# Designing a minibinder against an archaeal HxlR-type helix-turn-helix protein

A phenylalanine at the start of a helix, flanked by an arginine and a serine, was the landmark of this site on an archaeal HTH hxlR-type domain-containing protein. The starting binder was a helical miniprotein of 69 residues.

Target sequence: MEVWEDLKNMRNCPIEVSLNYLGKKWTMQIIRDLFNGKKRFSEFLESNPQISTKMLSLRLKELQESGLIKKTVISTTPVKIKYSLTQKGKALNRILFRLAEFSLNNYPNDVYYKAPKSIESDMLNLKDFFEANNF

Starting binder sequence: DDEKKARRRRIKIEILPLAIEAAAESNNGMSSSEIKKYIKEAKKIASRDDSDDADDIDELAAIVFIILD

The two are predicted to dock like this:
């Protein structure tokens, strides 16, 4: 296999580039929450009880600067903002499914309170959710 | 429930220093009077006790973001 010959034009490892955008703590959890319909700062805090307000603010700013999310001002009286995935951010759908697939296959005891009726059925539902919403 | 409500109230208090820090770091051309207006609004929201804490948190966070934007 001569995969290195096809990769000589790369200045950076593409996995390392992805991790520079996605590998900080809380980043993928916020992205998960956006796919699950969360859009407000308070909703991200509730979904992630251990994140601080300062850290959440920083991660949201970083995600906006990297083009993965956008903010929309819905009102100015009172000021209201929602967060949403950009088209680039929506491309993370399959990565999230593959993360879920890995843990279901390899660490099911960490995922479930008790043995599920069917891991395969749960995995299919997750695949349908993430791939049906592919934009 | 009581723990979730207490956490939300702590968060309301914690966001106000972030707004003050944002005011000191603002570099988006916002005037001193506009920043003072937002800080006054943030202090009012943080001290409200007859409102939904989650809505207050969202309004405070939006103020921080506007000052830094």
């Amino acid at each position: 296999m001569e995969v290195w010959e096809d990769l000589k034009n790369m200045r950076n490892c593409p996995i390392e580039v992805s991790l520079n955008y996605l590998g900080k703590k809380w980043t993928m959890q916020i992205i998960r929450d956006l796919f699950n319909g969360k859009k407000r700062f308070s909703e991200f805090l509730e979904s992630n009880p251990q994140i601080s307000t300062k850290m959440l603010s920083l991660r949201l700013k970083e995600l906006q600067e990297s083009g993965l999310i956008k903010k929309t001002v819905i009102s100015t009286t009172p000021v209201k903002i929602k967060y949403s995935l950009t088209q680039k951010g929506k491309a993370l759908n399959r990565i999230l499914f593959r993360l879920a697939e890995f843990s279901l296959n390899n660490y099911p005891n960490d995922v479930y309170y008790k043995a599920p009726k069917s891991i395969e059925s749960d995995m299919l539902n997750l695949k349908d959710f993430f791939e049906a919403n592919n934009f | 429930d009581d723990e979730k409500k207490a956490r939300r109230r702590r968060i309301k208090i914690e966001i106000l220093p972030l707004a003050i820090e944002a005011a000191a770091e603002s570099n988006n051309g916002m005037s001193s009077s506009e920043i003072k207006k937002y800080i006054k609004e943030a202090k009012k929201i943080a001290s409200r006790d007859d409102s939904d804490d989650a809505d207050d948190i969202d309004e405070l966070a939006a103020i921080v973001f506007i000052i830094l934007d």

The binder's helix 3 lay against target Arg40, Phe41 and Ser42 and continued past Val79 and Ile81 to Lys71. Its helix 1 ran along target Leu45, Glu46, Pro49 and Thr53.

All structures were predicted, and every effect was judged from a computed assessment of the interface, with nothing measured. Mutations were always made in the binder, on the best design so far, called the reference.

## Design 1

D55W, D58L, F65L and D69W replaced residues along helix 3 and the tail. Binder Asp55 and Asp58 had formed salt bridges with target Arg40, while Phe65 and Asp69 had touched target Lys71. The modelled interface deteriorated, and the binder could not be placed reliably. Removing acidic partners of the target's basic side chains was a plausible cause.

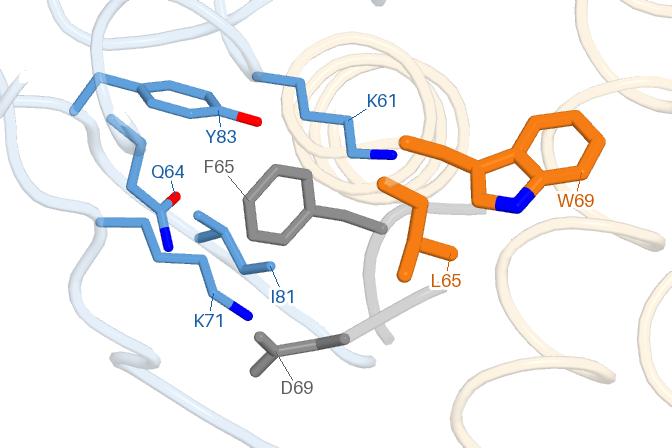
F65L and D69W overlaid on the reference pose near target Lys71, Ile81 and Tyr83, with old side chains gray, new ones orange and target residues blue. In every panel, a dashed line is a polar contact in that particular model; only those that persist from model to model count as bonds in the text.

## Design 2

L18E changed a leucine lying against target Thr53 and Lys54, and F65M a ring resting on target Lys71. The modelled interaction became much stronger, making this the reference. Binder Glu18 found no lasting partner, but Met65 packed against target Ser57, and Leu16 gained contact with target Thr53. Flexible methionine may have fitted better than the rigid ring, although neither mutation was tested alone.

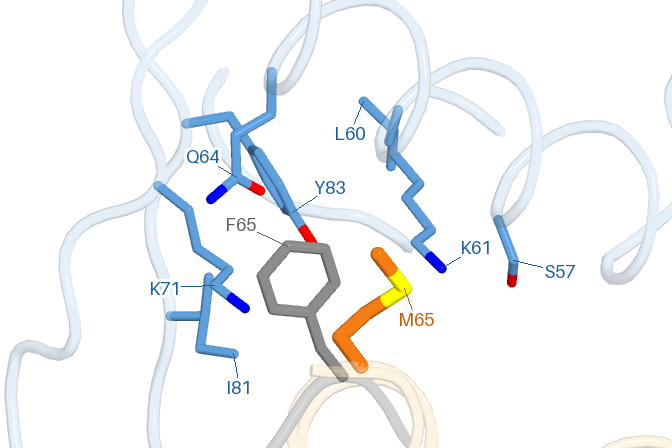
F65M among target Ser57, Leu60, Lys61 and Lys71.

## Design 3

R7M, I11L, D58V and E59M came next. Binder Arg7 had hydrogen-bonded to the target backbone around Pro49, Ile11 had touched target Leu45 and Thr53, and Glu59 target Pro78. Besides pairing with target Arg40, Asp58 had hydrogen-bonded to the Ser42 side chain and the Phe41 and Ser42 backbone.

The modelled interface deteriorated sharply, leaving no dependable pose. Methionine and valine could not have reproduced those hydrogen bonds, which probably contributed.

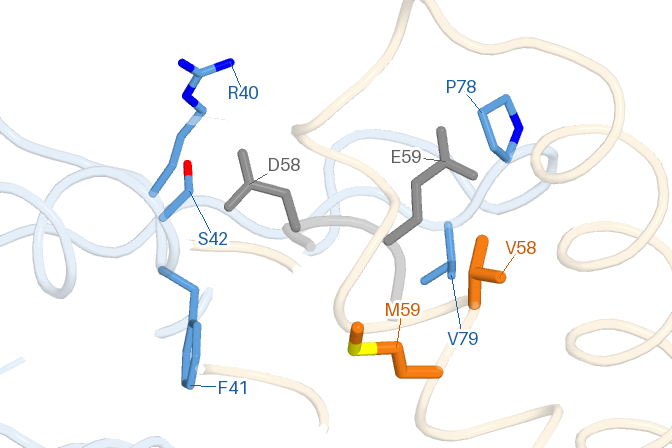
D58V and E59M overlaid on the reference pose beside target Arg40, Ser42 and Pro78.

## Design 4

This design combined I15M, E41Q, E59L and I63E. Binder Ile15 had contacted target Thr53, Glu59 had met target Pro78, Glu41 had grazed target Val79, and Ile63 had no steady partner. A far weaker modelled interaction resulted, with the binder's position uncertain. A charge at 63 may have suited the nearby nonpolar patch poorly, but the other mutations could also have been responsible.

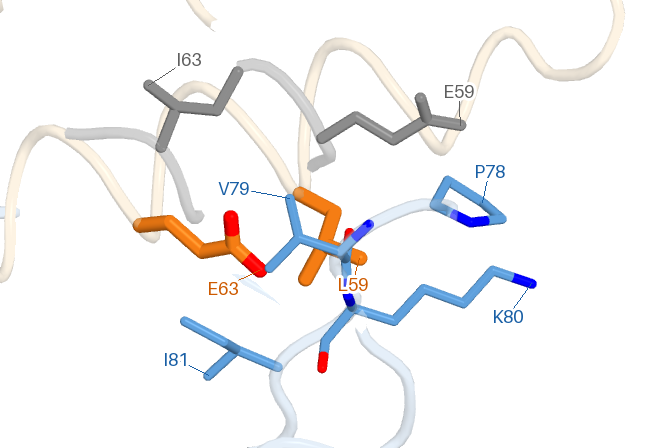
E59L and I63E overlaid on the reference pose near target Pro78, Val79 and Ile81.

## Design 5

K4H replaced a lysine that had formed a salt bridge with target Glu46. The modelled interface was essentially unchanged. Histidine made no persistent contact, and binder Arg8 also lost its bridge to Glu46, suggesting that these peripheral charge pairs contributed little. The reference kept Lys4.

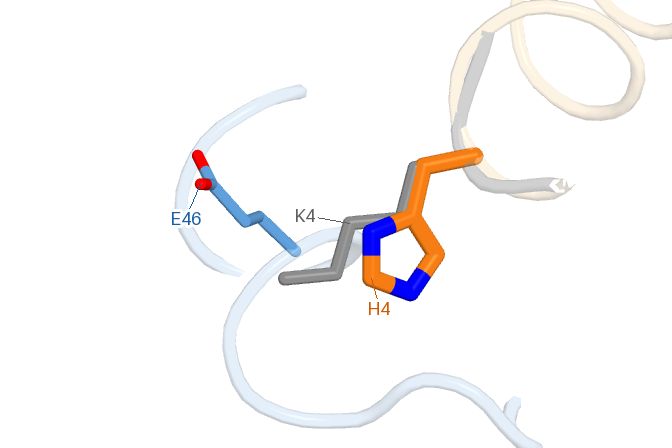
K4H beside target Glu46.

## Design 6

I15Q, D55W, D58Y and A62V altered the binder's contact with target Thr53, both aspartates facing target Arg40, and an alanine against target Val79 and Ile81. The modelled interaction weakened greatly, and no trustworthy arrangement emerged. The aromatic rings removed the charges that had complemented Arg40 and may also have crowded it.

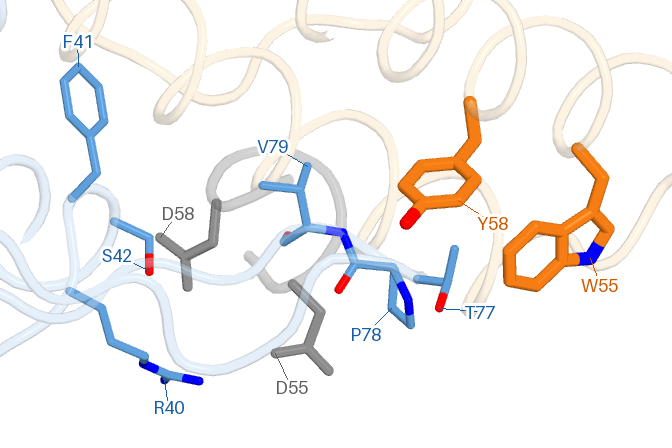
D58Y and D55W overlaid on the reference pose around target Arg40, Phe41 and Ser42.

## Design 7

R7I and R8Y replaced arginines that had engaged the target backbone near Pro49 and target Glu46, respectively. V64K and I66R changed a valine brushing target Ser57 and an isoleucine against target Val79.

The modelled interface deteriorated severely and the binder shifted. Its Lys64 hydrogen-bonded to Ser57, but Ile7 had no stable contact, Tyr8 and Arg66 only skimmed the target, and Ile15 left target Thr53. The new bond apparently could not offset the losses.

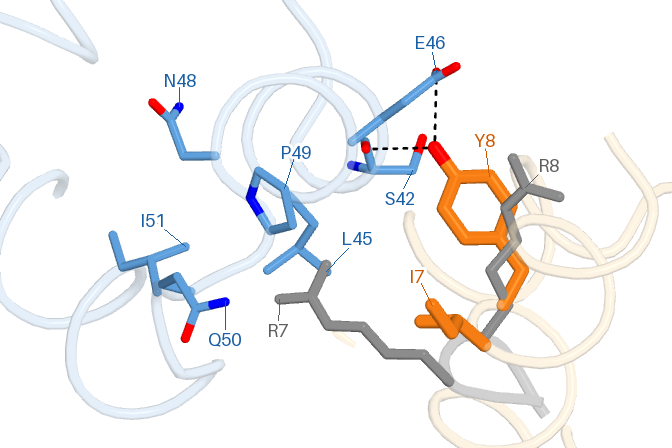
R7I and R8Y near target Ser42, Glu46 and Pro49.

## Design 8

A19E lengthened a helix 1 residue that had made no steady contact with the target. The modelled interface improved, and this design became the reference. Binder Glu19 packed against target Thr53 and Lys54, hydrogen-bonding to the Thr53 side chain and the Lys54 backbone. Glutamate probably supplied both the reach and the hydrogen-bond acceptors that alanine lacked.

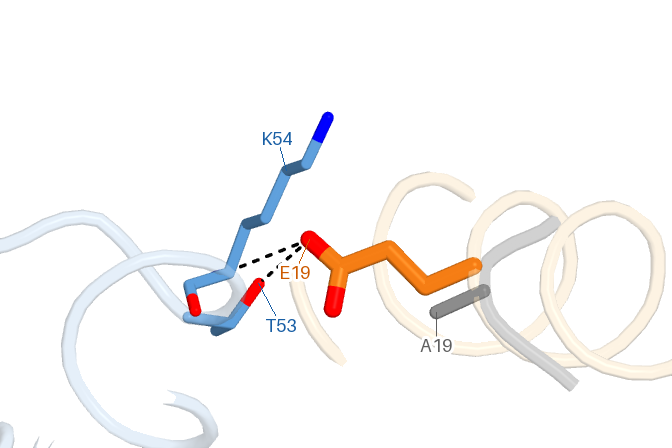
A19E beside target Thr53 and Lys54.

## Design 9

E59Q neutralized a glutamate resting on target Pro78. The modelled interaction stayed about as strong, and the reference stood. Glutamine kept that contact, so the charge seemed dispensable. Binder Ile15 and Ile66 lost their packing on target Thr53 and Val79 at no evident net cost.

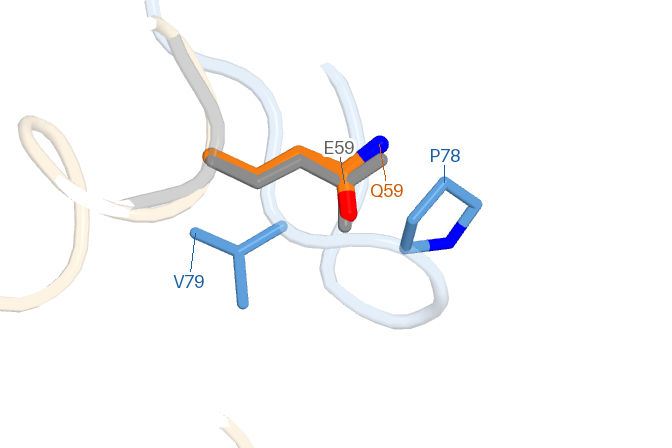
E59Q near target Pro78 and Val79.

## Design 10

E19D shortened the side chain bonded to target Thr53 and Lys54, while A62K replaced the alanine against target Val79 and Ile81. The modelled interface deteriorated drastically, with no reliable placement. Aspartate may have fallen short of its partners, or a long, charged lysine may have disrupted the nonpolar contact.

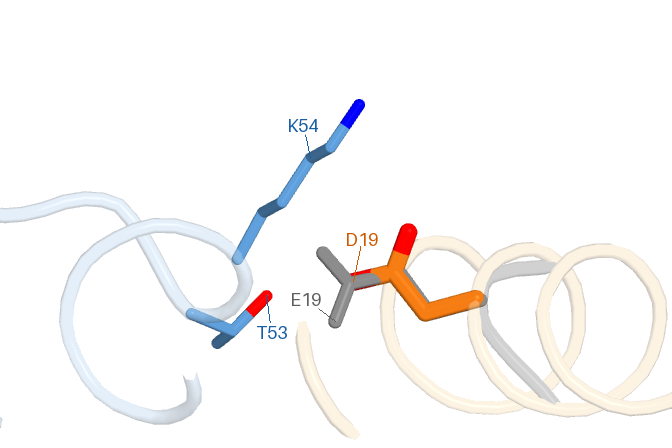
E19D overlaid on the reference pose beside target Thr53 and Lys54.

## Design 11

R9Q and K12Q changed basic residues with no steady target partners. E59Q and A61G changed residues touching target Pro78 and Phe41, respectively. The modelled interaction grew stronger, and all four mutations entered the reference.

Binder Gln12 packed on target Leu45 and Thr53, whereas Gln9 remained unengaged and Gln59 and Gly61 made only glancing contacts. Along helix 1, Lys5 gained a salt bridge with target Glu46, and Arg8 took over from Arg7 against target Pro49. A better-seated helix 1 was a plausible explanation, though no single mutation could be credited.

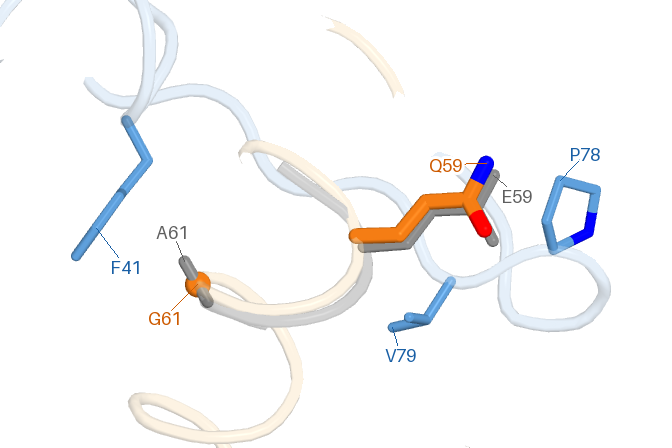
E59Q and A61G near target Phe41, Pro78 and Val79.

## Design 12

D2A changed a residue with no regular target contact. L68M changed a leucine that had packed on target Lys61 and bonded to it through the binder's backbone. The modelled interface held level, so neither was retained. Binder Ala2 stayed free, while Met68 kept the Lys61 contacts and also reached target Ser57, apparently adding little.

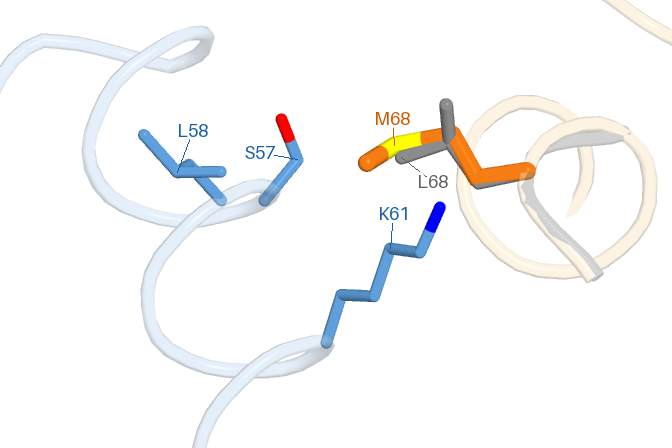
L68M near target Ser57, Leu58 and Lys61.

## Design 13

R8F, I15V, L16K and D58T were combined. Binder Arg8 had lain on target Pro49, Ile15 had brushed target Thr53, Leu16 had packed on target Phe41 and Thr53, and Asp58 had engaged target Arg40 through Ser42. The modelled interaction became much weaker and the pose uncertain. Placing a charge against Phe41 and removing the carboxylate at 58 were both plausible causes.

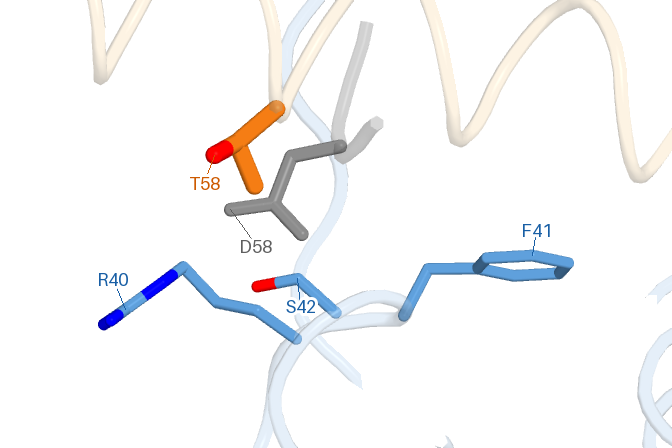
D58T overlaid on the reference pose beside target Arg40, Phe41 and Ser42.

## Design 14

This design carried E19N, I57L, Q59E and M65W. Binder Glu19 had bonded to target Thr53, Lys54 and, by now, Ser57. Ile57 had touched target Ser42, Gln59 had grazed target Pro78 and Val79, and Met65 had nestled against target Ser57, Leu60 and Lys61.

The modelled interface deteriorated heavily, and no credible pose remained. Asparagine may have been too short at 19, or tryptophan too bulky at 65.

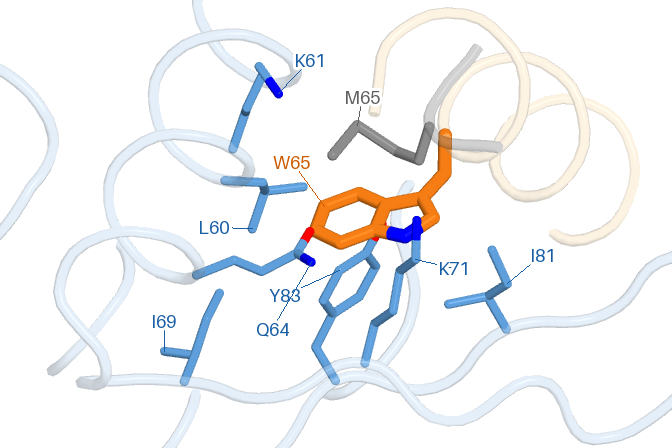
M65W overlaid on the reference pose among target Leu60, Lys61, Lys71 and Tyr83.

## Design 15

E41Q, at a residue skimming target Val79, accompanied L68M, at the leucine against target Lys61. The modelled interaction weakened. Binder Gln41 brushed target Thr76 and Val79, and Met68 again reached target Ser57. In helix 1, Lys5 and Arg8 lost their contacts while Arg7 and Ile11 gained others. Since L68M had been tolerated in design 12, E41Q was the likelier cause, though its slight contacts did not explain why.

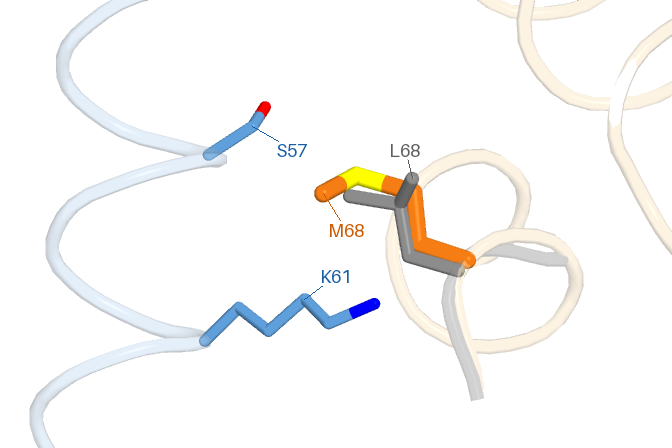
L68M beside target Ser57 and Lys61.

## Design 16

L16M, I57P, A62S and M65I all changed packing residues. Binder Leu16 had met target Phe41 and Thr53, Ile57 target Ser42, Ala62 target Val79 and Ile81, and Met65 the target surface around Leu60. A large deterioration of the modelled interface followed, without a dependable pose. Proline may have distorted helix 3 beside Asp58, and branched isoleucine may have lacked methionine's reach.

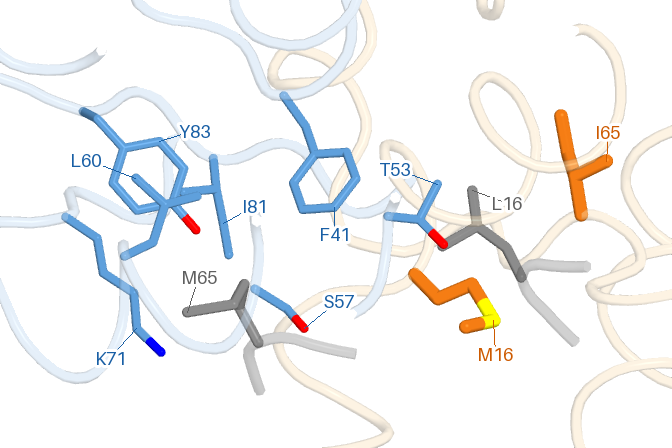
M65I and L16M overlaid on the reference pose near target Phe41, Thr53, Ser57 and Leu60.

## Design 17

D58S and A62T put hydroxyl side chains in place of the aspartate bonded to target Arg40, Phe41 and Ser42 and the alanine against target Val79 and Ile81. The modelled interaction was far weaker, and the binder's placement was unresolved. Serine could not form the salt bridge, and threonine may have crowded the nonpolar patch.

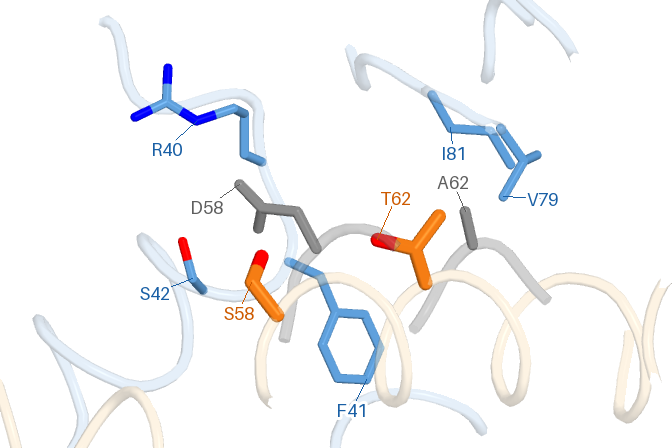
D58S and A62T overlaid on the reference pose near target Arg40, Ser42, Val79 and Ile81.

## Design 18

A62G removed the methyl group that had rested on target Val79 and Ile81. The modelled interface neither improved nor deteriorated appreciably, and the reference kept alanine. Glycine barely reached those residues, while binder Gln59 settled onto target Pro78. Small size may have mattered more at 62 than the methyl contact.

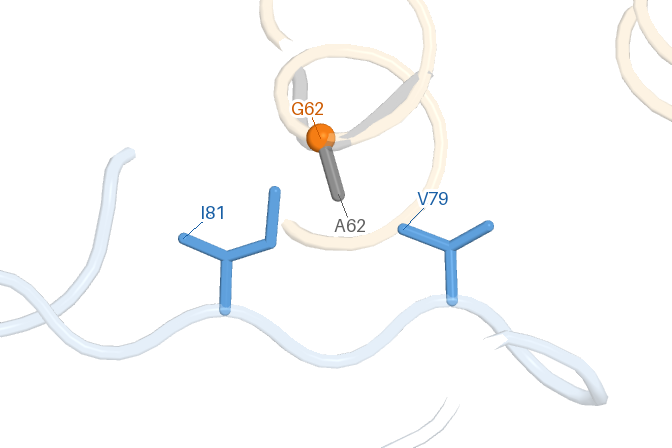
A62G beside target Val79 and Ile81.

## Design 19

L16F introduced a ring where leucine had packed on target Phe41 and Thr53. The modelled interaction got weaker. Phenylalanine kept both contacts and binder Gln59 gained packing on target Pro78, but Glu19 lost its hydrogen bond to target Ser57. The larger side chain may have nudged that neighbor out of position.

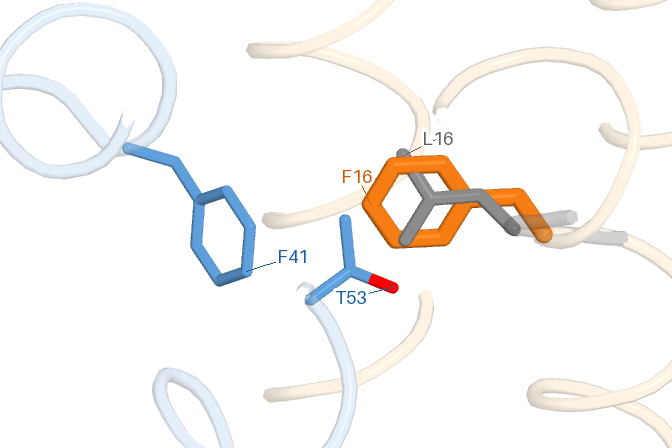
L16F beside target Phe41 and Thr53.

## The resulting binder

Design 11 was the best overall, with a confidently predicted interface that was much improved over the start. It carried R9Q, K12Q, L18E, A19E, E59Q, A61G and F65M.

Final binder sequence: DDEKKARRQRIQIEILPEEIEAAAESNNGMSSSEIKKYIKEAKKIASRDDSDDADDIDQLGAIVMIILD

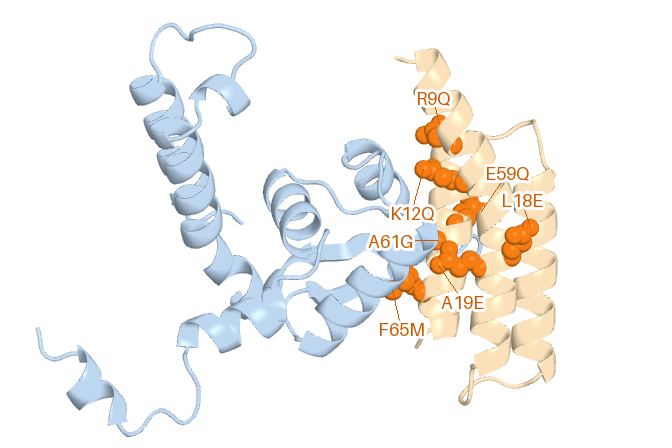
The final complex, with the target pale blue, the binder pale orange and side chains that differ from the start shown as orange spheres.

## What the predictions favored

The predictions favored two acidic anchors on the binder: Asp58 against target Arg40, Phe41 and Ser42, and Glu19 reaching target Thr53, Lys54 and Ser57. The benefit of Glu19 was shown in isolation. Every design lacking Asp58 lost a reliable pose, although each also carried other mutations.

Nonpolar side chains of modest size were preferred around these anchors: leucine at 16 against target Phe41, flexible methionine at 65 beside target Leu60, and alanine or glycine at 62 facing target Val79 and Ile81, with isoleucines at 63 and 66 nearby. Binder Gln12 covered target Leu45 and Thr53, and Asp69 paired with target Lys71. Positions 4 and 59 tolerated the single mutations tried, and extra contact at 68 brought no predicted gain.

The models argued against phenylalanine at 16. On the less certain evidence of combined mutations, they also discouraged replacing Asp58, shortening Glu19, enlarging Ala62, or putting bulky or branched side chains at 65.